# Designing a minibinder against a Chitinophagaceae HTH domain-containing protein

Target sequence: MTRESFSRIERIDRLIRIKGTGTASELAEKLGISRRSVYNLLNEMKEKGAPIKFDQFRGSYYYDEEGYFKVSFYFKRIENYENKKLINY

Starting binder: EEEESGEGELTEEDKERNKVIGFEINKLEDIMDILDKILAILVNLKAEKEEEVKESGSKKAEEQVKILKAMISIVKQMLKILDLIIGKLFNQLP

Here is the predicted structure of the unmutated complex.
Amino acid sequence: MTRESFSRIERIDRLIRIKGTGTASELAEKLGISRRSVYNLLNEMKEKGAPIKFDQFRGSYYYDEEGYFKVSFYFKRIENYENKKLINY
Amino acid sequence: EEEESGEGELTEEDKERNKVIGFEINKLEDIMDILDKILAILVNLKAEKEEEVKESGSKKAEEQVKILKAMISIVKQMLKILDLIIGKLFNQLP
């Protein structure tokens, strides 16, 4: 997962929370990426448990449940058991 | 605290249904890509006719700009409708 993908997911999360994404085409324009990339990111967030829905009346994406999407990752430079414990796997 | 993913056969049915929905979304995206190309052509043609109006004041070019504006509006409406349909299909995915 790239740094750019994390940054885009964070921007999408902020826009979804305020119901400001618009359609996928409009969101793609705001992010400067392709419409297909927007769908890939939305599906990835959904696969990670985000309750993303599309509101046909507002024409935008929103979260169907109260909550927030939080991007988490672990830096793994050396073999360190503390980081593996914190990951809780 | 058990999260159910359904039975094996039910899971396979869900996977097949999701594949069909994904295929439908991909086809709509292909149509939208074609409409994007049409839109770009119309925008370029409009810009050419707008320059002709500036240079010569041609009444024929002015009418062509109006027609191109209408065609651009129609293509944008088609893209909006497809965006909404895809959003509905997106809601059907788990």

Every structure and outcome here is a computer prediction, and none has been measured in a binding experiment.

## 1. M32W

Problem: M32, in the binder's first helix, rests against target R35. What happens when it becomes tryptophan?

Solution: The mutant ranks far lower than the starting design. W32 still meets R35, but the salt bridges around it rearrange. Binder E29 trades target R36 for R35, and binder D83 gains a bridge to R35 while binder D36 loses its own. The bulky ring probably disturbs this charged network.

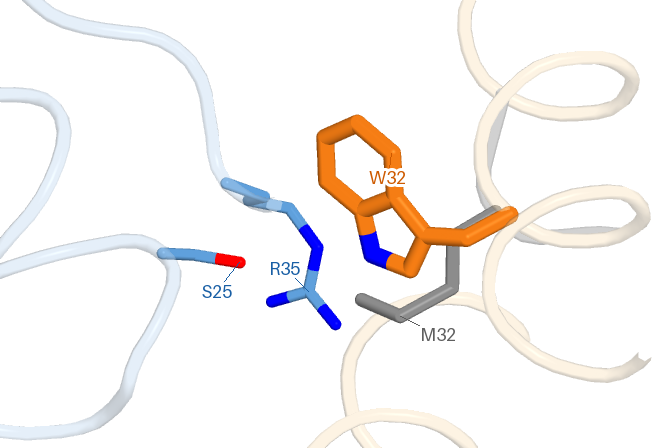
Binder M32W beside target S25 and R35, with the old side chain gray, the new one orange and target residues blue. Only one of the repeated predictions is pictured each time, with dashes for its possible hydrogen bonds; the description keeps to bonds found in a majority of the models.

## 2. N26D, M32L, G87A

Problem: Binder N26 hydrogen-bonds to target R36, M32 leans on target R35, and G87, in the second helix, grazes target F54 and Y61. How do aspartate, leucine and alanine fare in their places?

Solution: Together they rank lower. Yet D26 forms a salt bridge with R36, L32 stays against R35, and A87 settles against F54. Binder D83 also gains bonds to target R35 and the S25 backbone. These contacts do not explain the drop, and no single change can be blamed.

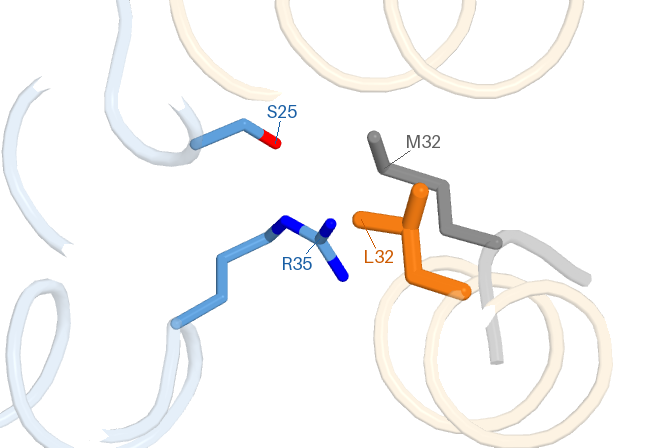
Binder M32L with target S25 and R35.

## 3. L93Q

Problem: L93, in the binder's tail, makes a backbone hydrogen bond to target K46. Does a polar glutamine here matter?

Solution: The ranking is about the same, and the starting design remains the current lead. Q93 keeps the bond, probably because a main-chain contact asks little of the side chain.

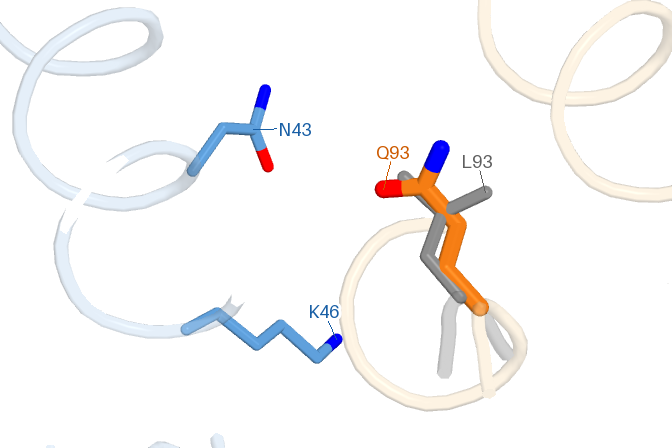
Binder L93Q near target N43 and K46.

## 4. F90S

Problem: F90, late in the binder's second helix, nestles among target L42, K46, I52 and Y61, and its backbone bonds to K46. What does serine do here?

Solution: This mutant ranks far lower, and the prediction no longer places the binder reliably. A small polar side chain presumably cannot fill the largely hydrophobic pocket that the phenyl ring occupies.

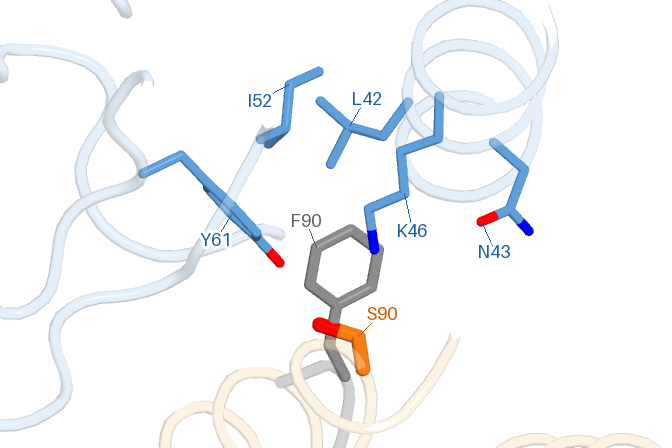
Binder F90S among target L42, N43, K46, I52 and Y61.

## 5. L84A, I86P, N91W

Problem: Binder L84 touches target F54, and I86 touches target Y39. Binder N91 lies against target K53 and F54 and makes hydrogen bonds with both. What follows from changing all three?

Solution: The result ranks far lower, with no dependable binding arrangement. Alanine removes hydrophobic surface, proline tends to break helices, and tryptophan cannot reproduce asparagine's side-chain bonding. Any of these could be responsible.

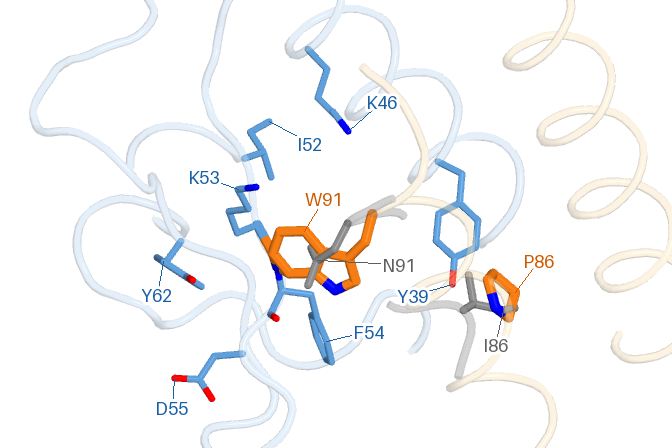
Binder N91W and I86P with target residues including Y39, K53 and F54.

## 6. D33E, G87H, L93F

Problem: Binder D33 forms salt bridges with target R35 and R36, G87 brushes target F54 and Y61, and L93 bonds to target K46 through its backbone. How does the interface take three larger side chains?

Solution: The mutant ranks lower, and the binder shifts. E33 bridges only to R36, H87 presses against F54, and F93 keeps the backbone bond. Binder E29 turns toward R35, losing its R36 bridge and its contact with target Y39, while binder D83 loses its hydrogen bond to target T23. Both mutants that enlarge G87 rank lower, which suggests tight space, although neither tests it alone.

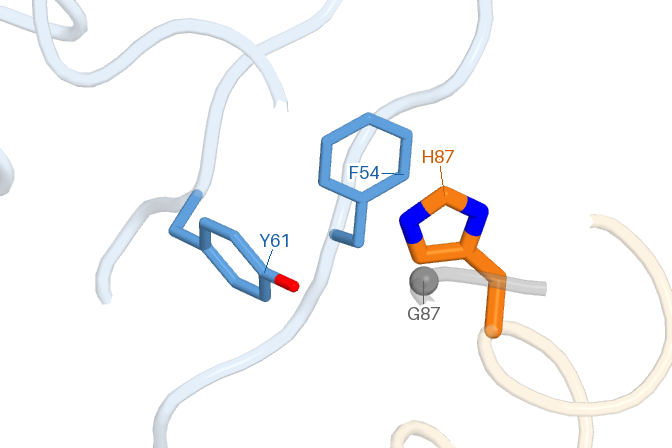
Binder G87H beside target F54 and Y61.

## 7. I86T

Problem: Binder I86 lies against the ring of target Y39. What if it becomes threonine, which is similarly branched but carries a hydroxyl?

Solution: The two designs rank about level, so I86 stays. T86 keeps the contact and adds a hydrogen bond to Y39. That bond may simply offset the lost hydrophobic surface.

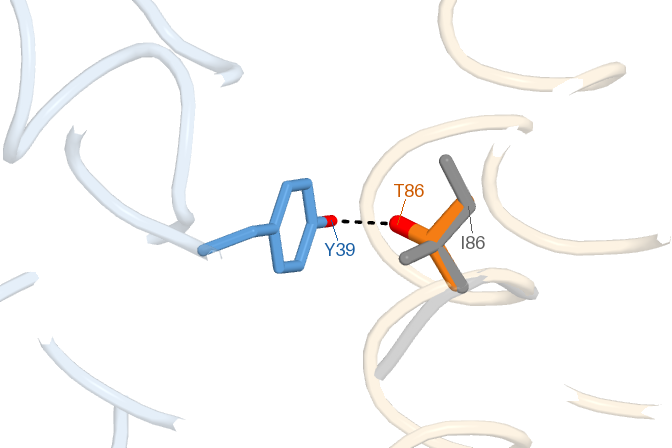
Binder I86T with target Y39.

## 8. E29D

Problem: Binder E29 rests on target R36 and Y39 and forms a salt bridge with R36. Does shortening it to aspartate make a difference?

Solution: The ranking hardly moves, and the change is not kept. D29 retains those contacts and adds a bridge to target R35, while binder D83 gains a bond to the target's S25 backbone. Additional charge pairing at this position seems to be worth little.

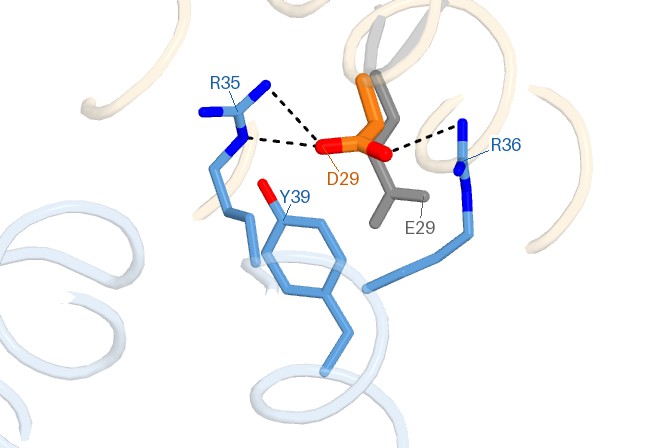
Binder E29D with target R35, R36 and Y39.

## 9. D36I

Problem: D36, in the binder's first helix, pairs with target R35 in a salt bridge. How does isoleucine compare?

Solution: It ranks far lower, and the binder's position becomes uncertain. Isoleucine can neither balance arginine's charge nor accept its hydrogen bonds, so this particular bridge is probably an important anchor.

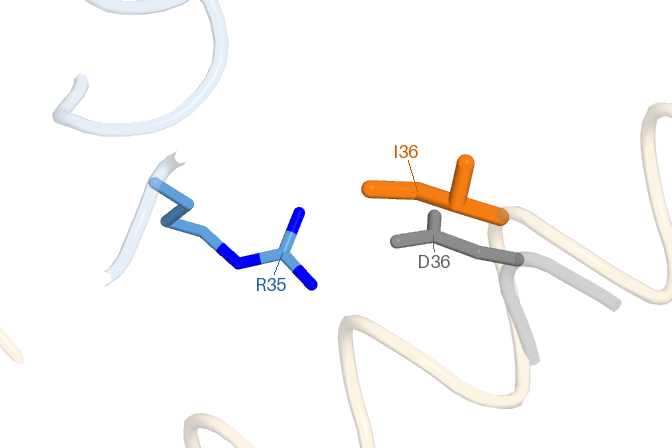
Binder D36I near target R35, with the mutant overlaid on the earlier design's pose.

## 10. M32W, F90Y, N91E

Problem: Binder M32 contacts target R35, F90 fills the pocket around target L42 and I52, and N91 bonds to the target strand at K53 and F54. What do tryptophan, tyrosine and glutamate do in combination?

Solution: They rank far lower and yield no trustworthy pose. M32W already causes a large drop alone, so little can be concluded about the others. Tyrosine's hydroxyl may fit the pocket poorly, and glutamate lacks asparagine's side-chain hydrogen-bond donor.

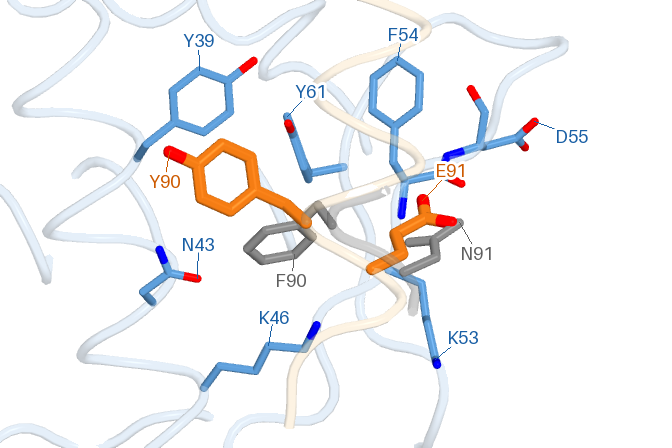
Binder F90Y and N91E near target Y39, K46, K53, F54 and Y61, overlaid on the earlier design's pose.

## 11. D36N, F90H, N91K

Problem: Binder D36 bridges to target R35, F90 occupies the hydrophobic pocket, and N91 holds target K53 and F54. Where does a mutant with asparagine, histidine and lysine at these positions rank?

Solution: Far lower, with no settled placement on the target. Asparagine removes the charge facing R35, histidine makes the pocket residue more polar, and lysine puts a positive charge near K53. Each is a plausible cause, but their effects cannot be separated.

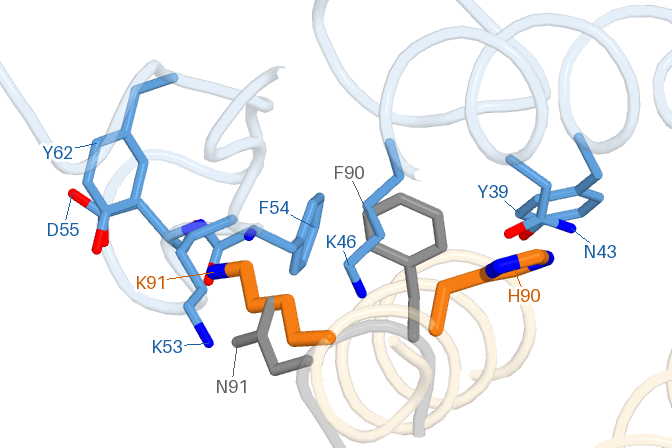
Binder F90H and N91K near target Y39, K46, K53 and F54, overlaid on the earlier design's pose.

## 12. D30M, I86M, F90L

Problem: Binder D30 forms a salt bridge with target R36, I86 touches target Y39, and F90 sits in its pocket. What happens with two methionines and a leucine?

Solution: This combination ranks far lower. M30 has no lasting contact with the target, while M86 stays on Y39. L90 now meets Y39 instead of the pocket residues, and binder L93 loses its backbone bond to target K46. Hydrophobicity alone may be insufficient at position 90, though the lost D30 bridge could also account for the drop.

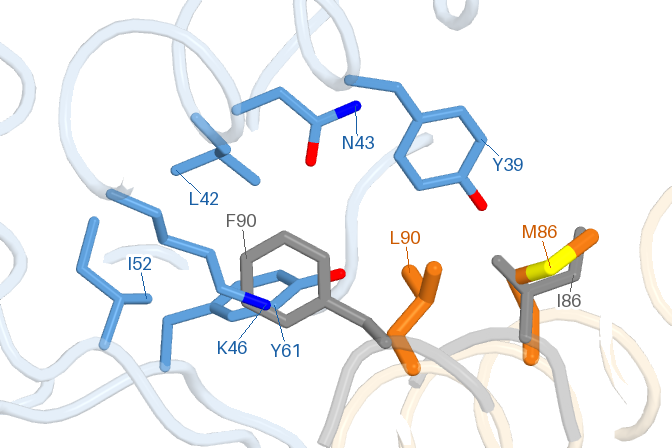
Binder F90L and I86M with target Y39, L42, N43, K46, I52 and Y61.

## 13. N26E, M32Q, K80R

Problem: Binder N26 hydrogen-bonds to target R36, and M32 lies against target R35. K80, in the second helix, touches target T23 and forms a salt bridge with target E26. How do glutamate, glutamine and arginine fare here?

Solution: The mutant ranks higher and becomes the current lead, carrying all three changes forward. Binder E26 only skims R36, and Q32 stays against R35. R80 keeps the bridge to target E26 but gives up T23, and binder D83 gains a bridge to R35. That last bridge also appears in lower-ranking mutants, so it is not enough to explain the gain. Slender, polar glutamine may suit the charged surroundings, but no change can be credited individually.

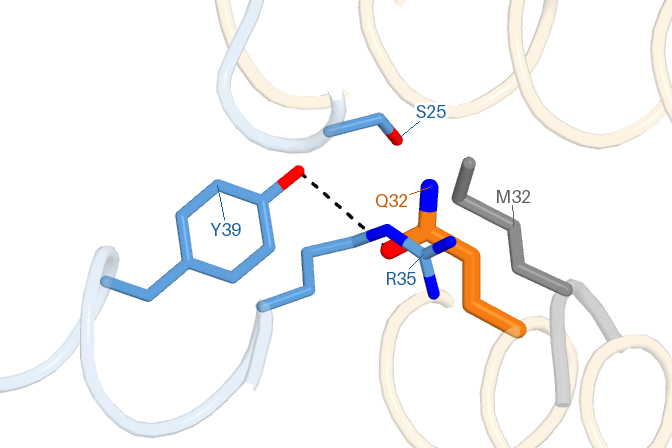
Binder M32Q with target S25, R35 and Y39.

## 14. G6P

Problem: G6, in the binder's opening loop, has no persistent contact with the target. What does stiffening the loop with proline do?

Solution: The mutant ranks about even with the current lead and is set aside. P6 also stays clear of the target, so flexibility here probably has little bearing on the interface.

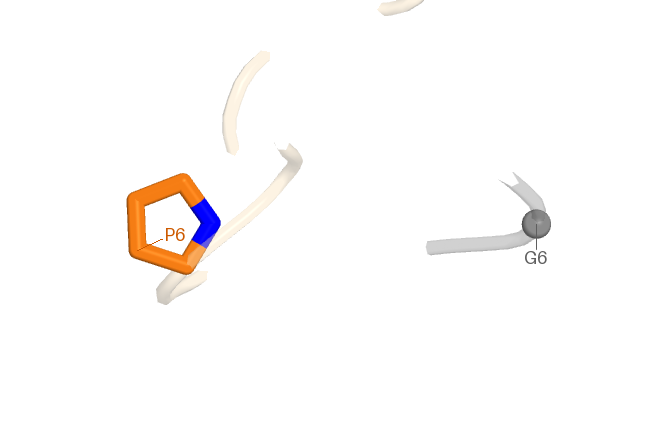
Binder G6P, with the old binder overlaid on the new pose and no target residue close enough to draw.

## 15. V43F

Problem: Binder V43 belongs to the first helix and makes no regular contact with the target. Does a large aromatic side chain alter the ranking?

Solution: Not appreciably, so valine stays. F43 does not engage the target either, and the binder appears to accommodate the extra bulk.

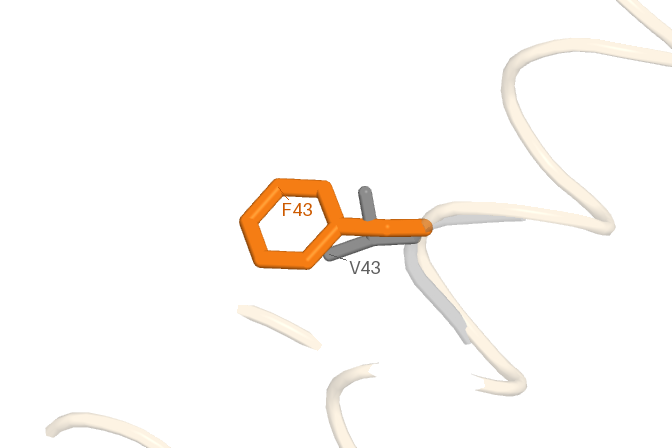
Binder V43F, with no target residue near enough to show.

## 16. E29K

Problem: In the current lead, binder E29 forms a salt bridge with target R36 and touches target Y39. What does reversing its charge do?

Solution: The mutant ranks higher and takes over as the current lead. K29 lies against R36 and Y39, with its positive charge close to the arginine's. The contacts do not explain why this helps. Lysine's long hydrocarbon stem may suit that surface while neighboring binder acids satisfy R36. As the level result for E29D also suggests, salt bridges from this position seem to matter little.

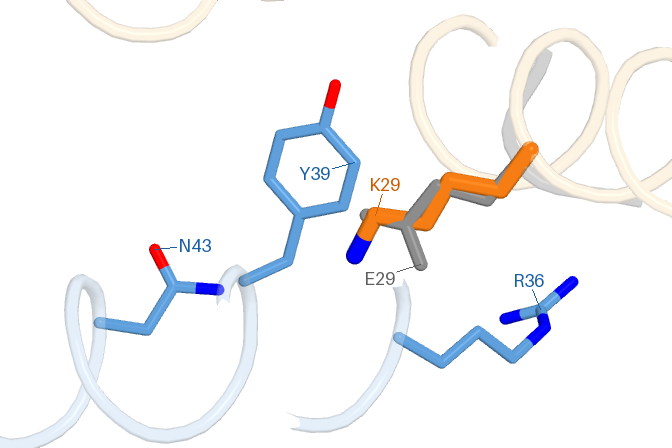
Binder E29K with target R36, Y39 and N43.

## 17. E3S, E4H, E7A

Problem: Binder E3, E4 and E7 sit in the opening loop, without sustained target contacts. What comes of removing their negative charges?

Solution: The ranking is essentially unchanged, and none of the changes is kept. The new residues remain off the interface, although binder Q32 gains a backbone hydrogen bond to target R35. These charges are probably too remote to matter much.

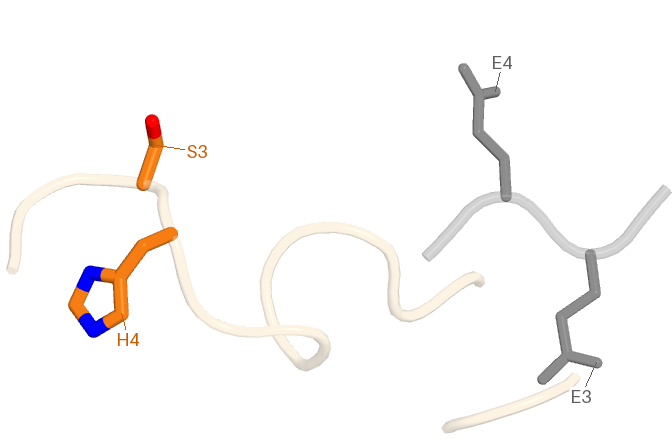
Binder E3S and E4H, with the old binder overlaid on the new pose and no target residue within drawing range.

## 18. E1S, E4H, L84I

Problem: Binder E1 and E4 lie off the interface in the opening loop, while L84 rests against target F54. How do serine, histidine and isoleucine compare?

Solution: They rank about the same, leaving the current lead in place. S1 and H4 do not engage the target, I84 keeps the F54 contact, and binder K88 adds a hydrogen bond to target Q56. F54 appears to accept either of these similarly sized hydrophobic side chains.

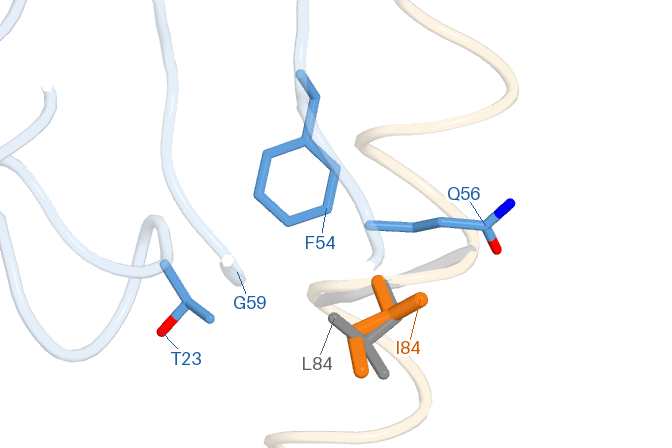
Binder L84I with target T23, F54, Q56 and G59.

## The final design and what the target favors

The best design is mutant 16, which carries N26E, E29K, M32Q and K80R. It ranks far higher than the start, and its interface is predicted with confidence.

Final binder: EEEESGEGELTEEDKERNKVIGFEIEKLKDIQDILDKILAILVNLKAEKEEEVKESGSKKAEEQVKILKAMISIVKQMLRILDLIIGKLFNQLP

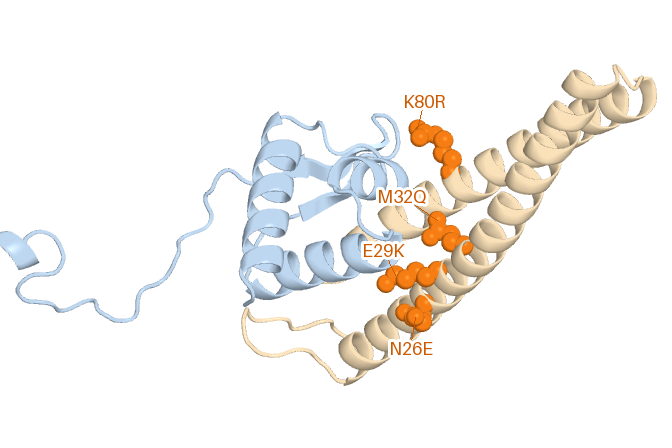
The final complex, with the target pale blue, the binder pale orange and side chains that differ from the start as orange spheres.

On the binder's first helix, the predictions favor acids facing the target's arginines. In the final model, binder D36 pairs with target R35, and binder E26, D30 and D33 pair with target R36. The case for D36 is the strongest, since replacing it alone causes a large drop. Position 29 is the exception, with lysine ranking above glutamate. Position 32 carries a slender glutamine that hydrogen-bonds to R35.

On the second helix, the predictions favor phenylalanine at 90, in the pocket of target L42, K46, I52 and Y61. Every mutant that replaces it ranks far lower, though only serine is tested alone. The same pattern holds for binder N91, which bonds to target K53 and F54, but it is only ever changed alongside other residues. Binder R80 supplies a positive charge for target E26, and binder D83 hydrogen-bonds to target T23 and S25. Position 84 takes leucine or isoleucine against target F54, and 86 takes isoleucine or threonine against target Y39. Position 93 works through its backbone, and the changes tried in the opening loop and at binder position 43 make little difference.

The predictions argue against tryptophan at binder position 32, a hydrophobic replacement for D36 and a small polar residue at 90. More tentatively, they discourage proline at 86 and enlarging G87. Added salt bridges and hydrogen bonds do not reliably raise the ranking, so the safer course is to preserve the pocket contact and the D36 bridge while varying the residues around them.